Editing a nanobody against a TnsA endonuclease domain

The target is a TnsA endonuclease N-terminal domain-containing protein from Pseudomonas, and the sequence here may be just one domain of it.

Target sequence: MTSFVPSPLPPKVSIQPRKLLTSGQPHRRVTHFPSLKNKEMVACESRWHARFCLHLEFEPKVVAYASRPLALQFAEAEVTARPDFAAILADGRQVYYHVSFSEEILDPRQQQRLSVVRECFGNNGLIFEHITPALYQATARTETLSFLYHHAYGASPAQAPFIKQLLQEKMQGRATIRNLAAHGVRVMDIAFAIFFQYIHTDLQQSVDLNTLVEAR

The binder is a 126-residue nanobody, numbered sequentially along its chain and not by an antibody scheme.

Starting nanobody: QVQLVESGGGLVQAGGSLRLSCAASGRTSSIKAMGWFRQAPGKEREIVGAINRDGRLTYYADSVRGRVTISRDYAQNTVYLQMNSLKPEDTAVYYCAASRYDLFVLAFLQRLYDYWGQGTQVTVSS

In silico complex, binder last:
């Protein structure tokens, strides 16, 4: 027996390509998000979609993701779903996302279409999530995450465990960012370690040199 | 811990056909998907197509859709790329790749392929 013995696919589901996002199309702006997890720029349909990328980067169990993943064709309902995002989790599961721009109430036809899509996903054992602005809209937490992500540019990811270890072994589990820097740790590596949750602080507060970080 | 070896490349005239093979060895039970990529001189590597573990879910890039077929031989741990109606633009080094993830709608993300073969040259003359 070979390791390629087939397992069942979700019945009646197939994939289809999607058109690429291109800047320069009339009435369409493309925002590019610099993804550390994907090691490439992610072309997004809007600034709100790019902000959701920040959330996916922050989520520890997300391994990789795409904006505008391949479309899903559900034969039973003659429905083609075009999720805004899809992600692969560390445990191998995939999650598909519909991202709303605002808290506005969808009109009845849009609500019906979303309900049909959700049902198709559920009937086929696929994970579907509707993301509202509350998750990713501009809040103190989101602004802090954006600040940290920006300052993590050029970081050495391998340093994050060592920063955690330094706190645990030589700084009684906590220190200011200033004190970490005085021990020779680069600020960009500290920003990376906070963003990717190797070390912790209150993300509802802005981050500066006086911010206390913990190895817990 | 998985090794991939491509074969079947070579020189072919435009309009001709070629069949590439990718033999997998090692801990192949961890593989959930396999793909074919190509890289032409001076260009970035691009997906040609992909197939999941049970062979029922396939993806083909638009540039080759209708001209290629990916298939599997479970007894020999081998994945094939049958290419027909070849064009000079198909000239490239073709790479086999394998992923521990069932890639599904993410099959085009090269980052998700854990193992790569050495590549085989395909040259299409006009």
């Amino acid at each position: 027996m070979t390791s390629f013995v087939p397992s069942p696919l979700p019945p009646k589901v197939s994939i289809q390509p999607r058109k690429l996002l291109t800047s320069g199309q009339p009435h369409r702006r493309v925002t590019h998000f610099p993804s550390l997890k994907n090691k490439e720029m992610v072309a997004c349909e809007s600034r709100w979609h790019a902000r959701f990328c920040l959330h996916l980067e922050f989520e520890p169990k997300v391994v990789a993701y795409a904006s505008r993943p391949l479309a899903l064709q559900f034969a039973e309902a003659e429905v083609t779903a075009r999720p805004d995002f899809a992600a692969i989790l560390a445990d191998g599961r995939q999650v598909y996302y519909h991202v709303s721009f605002s808290e506005e109430i969808l009109d009845p036809r849009q609500q019906q279409r979303l309900s049909v899509v959700r049902e198709c996903f559920g009937n086929n054992g696929l994970i579907f999530e509707h993301i509202t602005p509350a998750l990713y809209q501009a809040t103190a937490r989101t602004e802090t995450l954006s600040f940290l992500y920006h300052h993590a540019y050029g970081a050495s990811p391998a340093q994050a465990p060592f920063i955690k270890q330094l706190l645990q072994e030589k700084m009684q589990g906590r220190a200011t960012i200033r004190n970490l820097a005085a021990h020779g740790v680069r600020v960009m590596d500290i920003a990376f370690a906070i963003f990717f949750q190797y070390i912790h602080t209150d993300l509802q507060q802005s981050v500066d040199l006086n911010t206390l970080v913990e190895a817990r | 811990q998985v090794q991939l070896v491509e074969s079947g490349g070579g020189l072919v005239q435009a309009g001709g056909s070629l069949r590439l093979s990718c033999a997998a060895s090692g801990r192949t039970s961890s593989i959930k998907a396999m793909g074919w990529f190509r890289q032409a001189p001076g260009k970035e590597r691009e997906i040609v197509g992909a197939i999941n573990r049970d062979g029922r879910l396939t993806y083909y890039a638009d540039s080759v859709r209708g001209r290629v077929t990916i298939s599997r031989d479970y007894a020999q741990n081998t994945v094939y790329l049958q290419m027909n109606s070849l064009k000079p633009e198909d000239t490239a080094v073709y790479y086999c790749a394998a992923s521990r993830y069932d890639l599904f709608v993410l099959a085009f993300l090269q980052r998700l392929y854990d193992y790569w073969g050495q590549g085989t040259q395909v040259t299409v003359s006009s």

The site combines target strand residues, including V13 to I15, V63 to A66, A86 to L89, Q94 and Y96, with loop residues such as P6 to L9, K37, N38 and R68 to L70. The nanobody meets it mainly through CDR3, with help from CDR2. Every structure and binding change here is a computed prediction, unconfirmed by measurement. Each round edits the best design so far, called the parent, and is compared with it.

Round 1 makes D54->I in CDR2 and L106->N in CDR3. D54 only grazes the target's P8, while L106 rests against its A66, A87 and I88. Would this variant be expected to hold the target more firmly? No, much less firmly, and the parent stays. No reliable bound arrangement emerges. A polar amide probably suits that nonpolar patch poorly, though the edit at 54 may contribute.

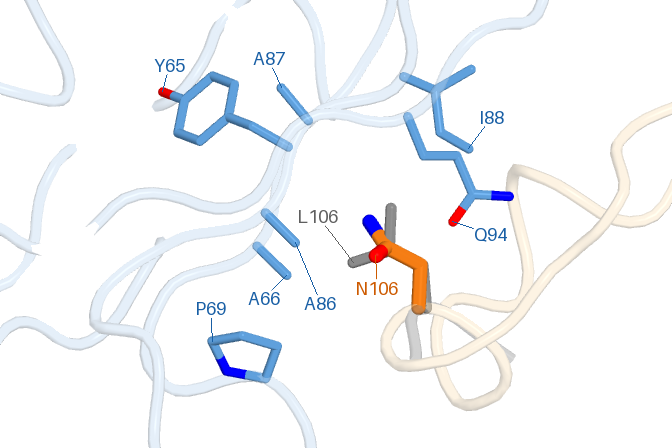
L106->N is shown near target A66, A87 and I88, with the old side chain gray, the new one orange and target residues blue. Throughout, dashed lines are the polar contacts of just the one model drawn; a bond that most other predictions lack is treated as absent in the text.

Round 2 brings three CDR3 edits, F104->P, F108->I and L109->D. F104 lies against the target's V13, I15, L72 and Y96, F108 touches its L70, and L109 brushes its E40 and Y65. Do they weaken or strengthen the predicted grip? They weaken it greatly and are dropped. The model cannot place this variant with confidence. Proline may distort the loop, and aspartate may be repelled by the target's E40, but these effects cannot be separated.

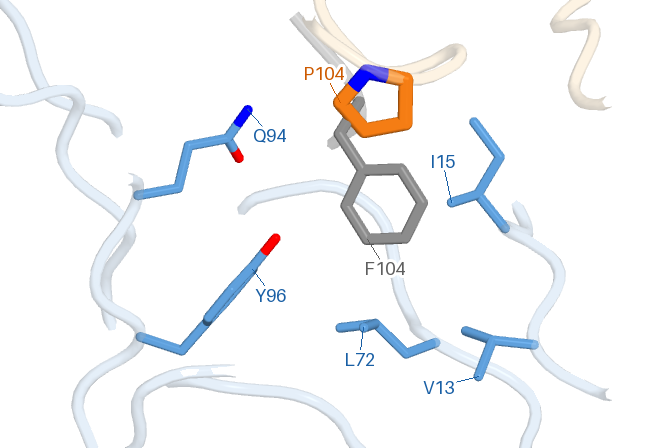
F104->P is laid onto the parent's pose near target V13, I15, L72 and Y96.

Round 3 combines F104->K with L106->V, replacing the ring beside the target's I15 and Y96 and the leucine on its A66, A87 and I88. True or false: predicted binding changes very little? False, it deteriorates sharply, and the parent is kept. The binding mode is uncertain. Valine is nonpolar but shorter than leucine and may fall short of the patch, although lysine could also be responsible.

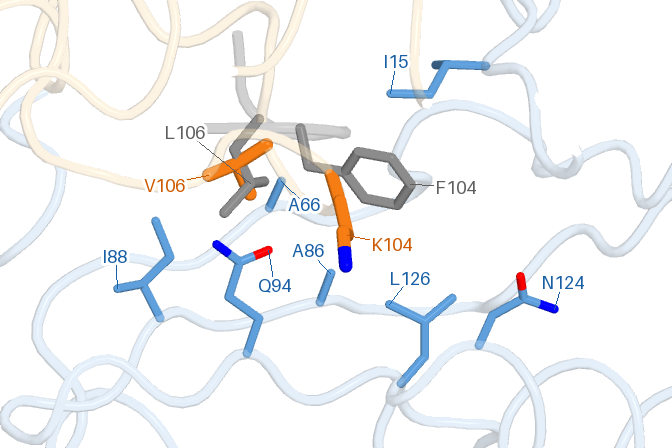
F104->K and L106->V appear with target residues including I15, A66, I88 and Q94.

Round 4 changes the same two residues, with the same starting contacts, through F104->E and L106->P. Does the variant lose predicted affinity? Yes, a great deal, so neither edit is retained. There is no dependable structure to inspect. Glutamate may be costly to bury, and proline could bend the backbone beside the binder's V105, which hydrogen bonds to the backbone of the target's L70.

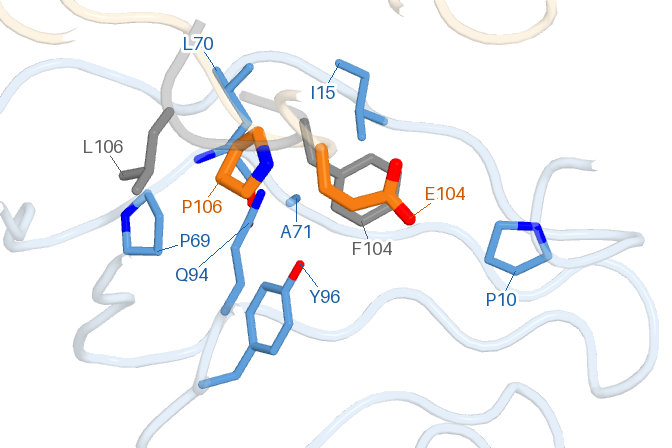
F104->E and L106->P are overlaid on the parent's pose near target I15, L70, Q94 and Y96.

Round 5 pairs S29->D in CDR1 with L106->H. S29 has no lasting contact with the target, whereas L106 covers its A66, A87 and I88. Would the modelled hold be firmer with these edits? No, it is weaker, and the parent stands. The placement is again unreliable. Since position 29 makes no steady contact, the likelier cause is a polar ring on a patch that suits leucine.

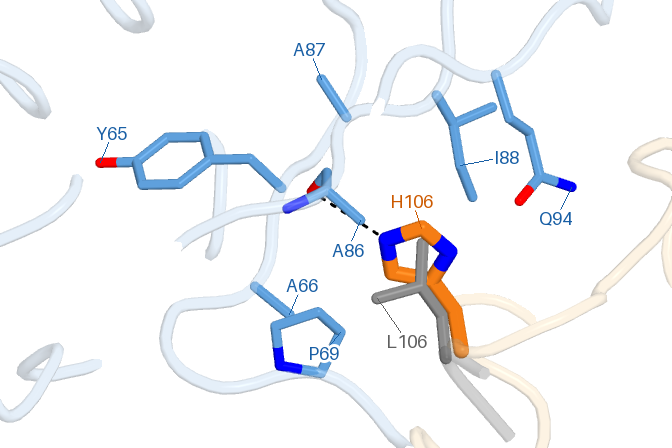
L106->H is drawn among target A66, P69, A87 and I88.

Round 6 introduces D102->N and L109->G in CDR3. The backbone of D102 hydrogen bonds to the target's Q94, and L109 lightly touches its E40 and Y65. Is the computed grip loosened or tightened? It is loosened considerably, and both edits are discarded. No trustworthy complex results, and the old contacts do not explain so large a loss. Removing a charge or adding a flexible glycine might unsettle the loop.

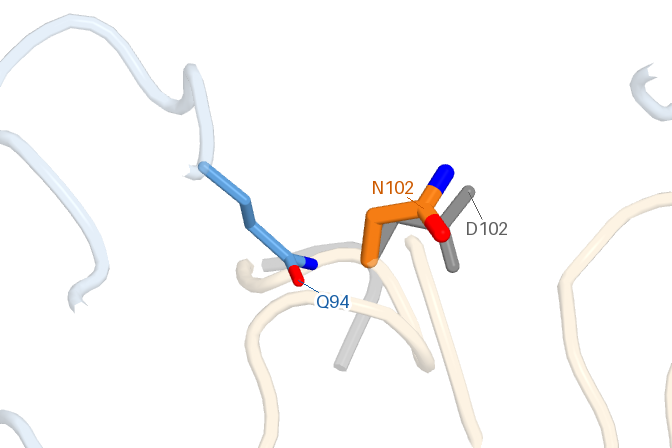
D102->N is placed on the parent's pose beside target Q94.

Round 7 joins D102->N, at the backbone link to the target's Q94, with V105->F. V105 nestles among the target's P69, L70, L72 and Y96 and forms the backbone bond with L70. True or false: modelled binding stays much the same? False, it declines, leaving the parent in place. The pose is doubtful. Phenylalanine may be too bulky for the valine's space, but D102->N also features in the previous loss.

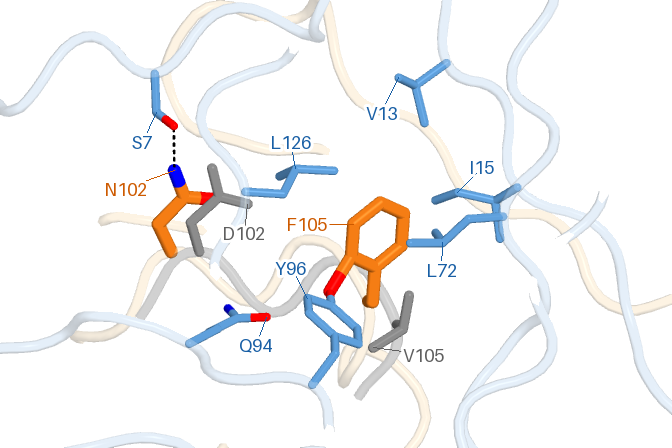
V105->F and D102->N are shown with target residues including I15, L72, Q94 and Y96.

Round 8 makes L57->I in CDR2 and Y101->D in CDR3. L57 contacts the target's I15, and Y101 leans on its I88 and G92. Is predicted affinity lost? Yes, and the edits are set aside. The model settles on no convincing arrangement. Exchanging a broad ring for a short, charged side chain beside I88 seems a likelier cause than the conservative edit at 57.

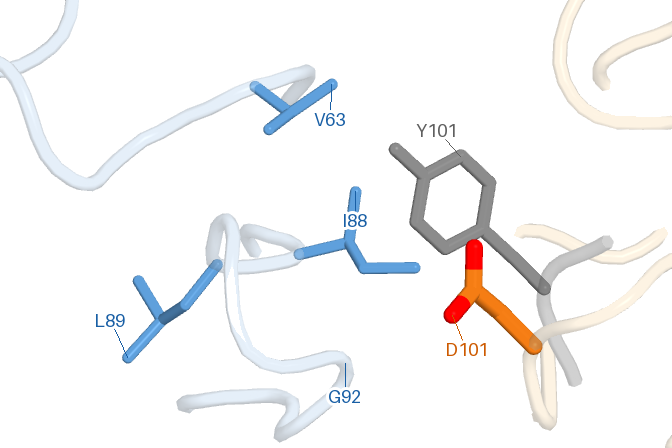
Y101->D is seen near target V63, I88, L89 and G92.

Round 9 tries D54->N and R111->K. D54 skims the target's P8, while R111 in CDR3 hydrogen bonds to the backbone of the target's K37 and touches its N38. Would the binder be predicted to hold on more firmly? No, about as firmly as before, so the parent remains. N54 grazes the target's S7, and K111 keeps the K37 bond without the N38 contact. The binder's Y59 also loses touch with the target's I15. These similar side chains apparently preserve what matters.

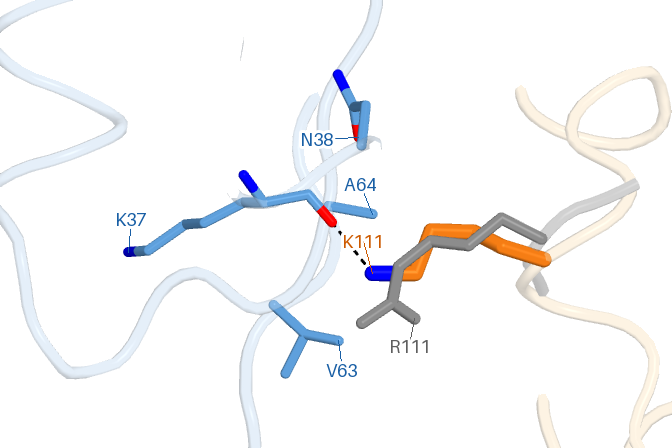
R111->K appears beside target K37, N38, V63 and A64.

Round 10 makes Y101->F and F104->R. Y101 sits against the target's I88 and G92, and F104 against its V13, I15, L72 and Y96. Does this weaken or strengthen the predicted grip? It strengthens it greatly, and this variant becomes the parent. F101 keeps both contacts, suggesting that they need the ring and not the hydroxyl. R104 finds different partners, hydrogen bonding to the backbone of the target's S7 and lying along its L9 and Q94. Meanwhile, the binder's Y59 leaves I15 and its L103 loses a backbone bond to Q94. The new link to the target's N-terminal loop may explain the gain, though neither edit is tested alone. The earlier lysine at 104 came with L106->V, so it is no clean comparison.

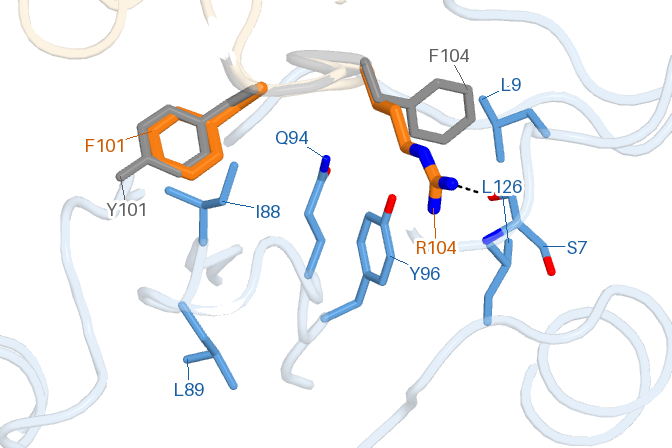
F104->R and Y101->F are drawn with target residues including S7, L9, I88 and Q94.

Round 11 applies R104->L and F108->G. In this parent, R104 bonds to the target's S7 and touches its L9 and Q94, while F108 covers its A66, P69 and L70. True or false: computed binding hardly changes? False, it falls steeply, and both edits are dropped. L104 touches only Q94, G108 makes no steady contact, and the nanobody shifts. Its L57 moves from the target's L9 to V13, its D62 meets the target's P17, and its V105 loses the backbone bond to L70. Removing a hydrogen bond donor and a large ring together probably costs the loop two supports.

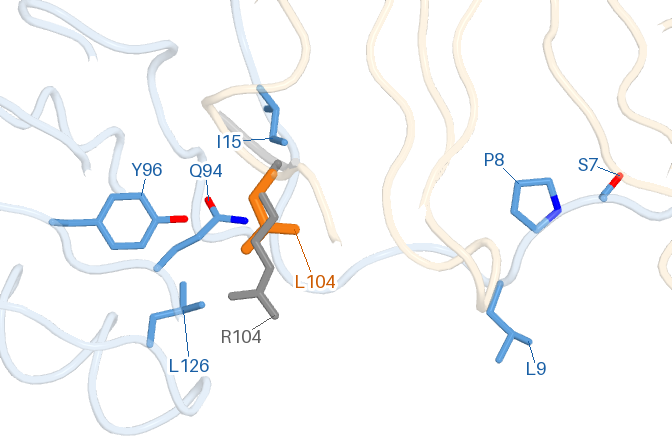
R104->L is shown near target S7, L9, Q94 and Y96.

Round 12 combines D102->N, L106->Y and F108->W. D102 has its backbone bond to the target's Q94, L106 fits against target A66, A86, A87 and I88, and F108 against target A66, P69 and L70. Does the variant lose predicted affinity? Yes, heavily, and the parent is unchanged. No credible pose is found. Two enlarged side chains may crowd each other around A66, and D102->N remains a suspect too.

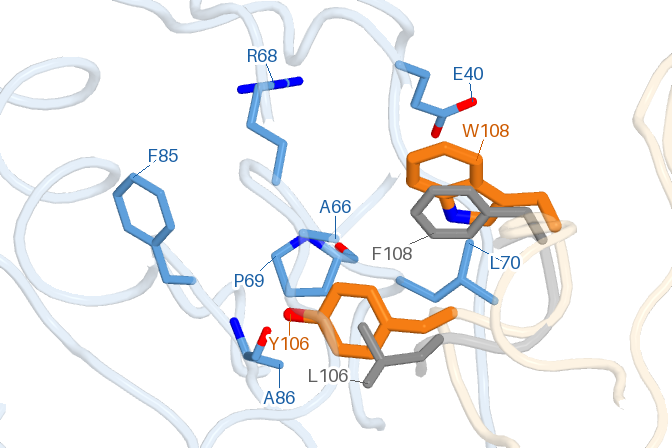
L106->Y and F108->W are superimposed on the parent's pose near target A66, P69, L70 and A86.

Round 13 makes L57->Q, A107->P and R111->V. L57 touches the target's L9, A107 has no persistent contact, and R111 bonds to the target's K37 backbone and touches its N38. Would the expected hold be firmer? Yes, and all three edits pass into the new parent. Q57 still meets L9, P107 gains contact with the target's L70, and V111 keeps N38 but gives up the K37 bond. The binder's L106 loses contact with the target's A87. Proline may stiffen the loop while adding nonpolar contact, but the credit belongs to the group.

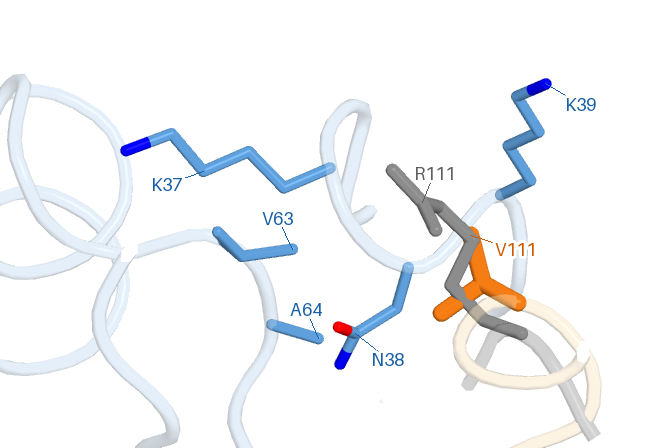
R111->V is drawn near target K37, N38, K39, V63 and A64.

Round 14 pairs K32->Q in CDR1 with R104->H. K32 barely reaches the target's V5, and R104 bonds to the target's S7 backbone while resting on its L9 and Q94. Is the predicted grip weakened or strengthened? It is strengthened, and both edits are carried forward. Q32 grazes the target's P6. H104 keeps arginine's contacts and adds a hydrogen bond to the target's Y96. The binder's Q57 now bonds to the backbone of target V13 and I15 and touches S14, while its F101 loses contact with the target's V63. The compact histidine may bridge S7 and Y96 better, although Q32 could contribute.

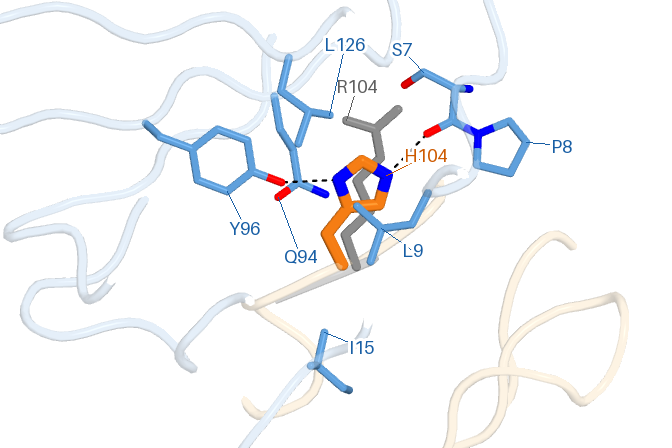
R104->H is shown among target S7, L9, Q94 and Y96.

This variant is the best overall, with a confidently modelled interface and far better predicted binding than the start. Its net edits are K32->Q, L57->Q, Y101->F, F104->H, A107->P and R111->V.

Final nanobody: QVQLVESGGGLVQAGGSLRLSCAASGRTSSIQAMGWFRQAPGKEREIVGAINRDGRQTYYADSVRGRVTISRDYAQNTVYLQMNSLKPEDTAVYYCAASRFDLHVLPFLQVLYDYWGQGTQVTVSS

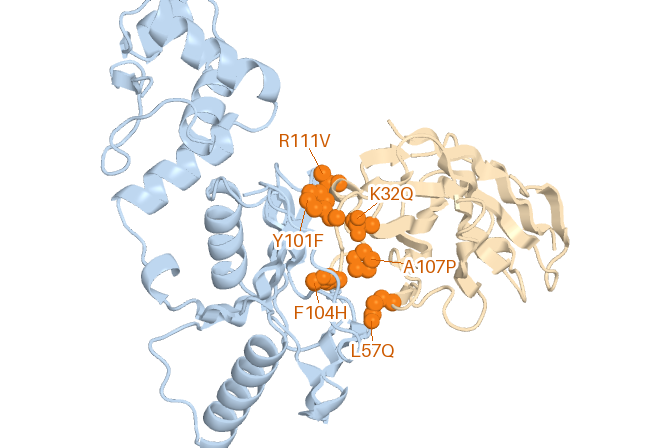
The final complex shows the target in pale blue, the binder in pale orange and the side chains that differ from the start as orange spheres.

The predictions favor a nonpolar CDR3 core on this target. The binder's V105 sits among target P69, L70, L72 and Y96, with its backbone bonded to L70. L106 covers target A66 and A86 to I88, and F108 covers target A66, P69 and L70. Around them, the binder offers an aromatic ring at 101 and leucine at 112 for the target's I88, and proline at 107 for its L70.

They also favor well-placed polar groups at the edge: histidine or arginine at 104 to reach the target's S7 backbone, glutamine at 57 for the backbone of its V13 and I15, and aspartate at 102, which ends up bonded to its S7 and Q94. Position 111 appears not to need a positive charge.

What the predictions disfavor is replacing L106, enlarging V105, replacing F108 or L109, removing the charge at 102, or putting aspartate at 101. Every round changes several residues at once, so these cautions rest on combinations and not on isolated edits.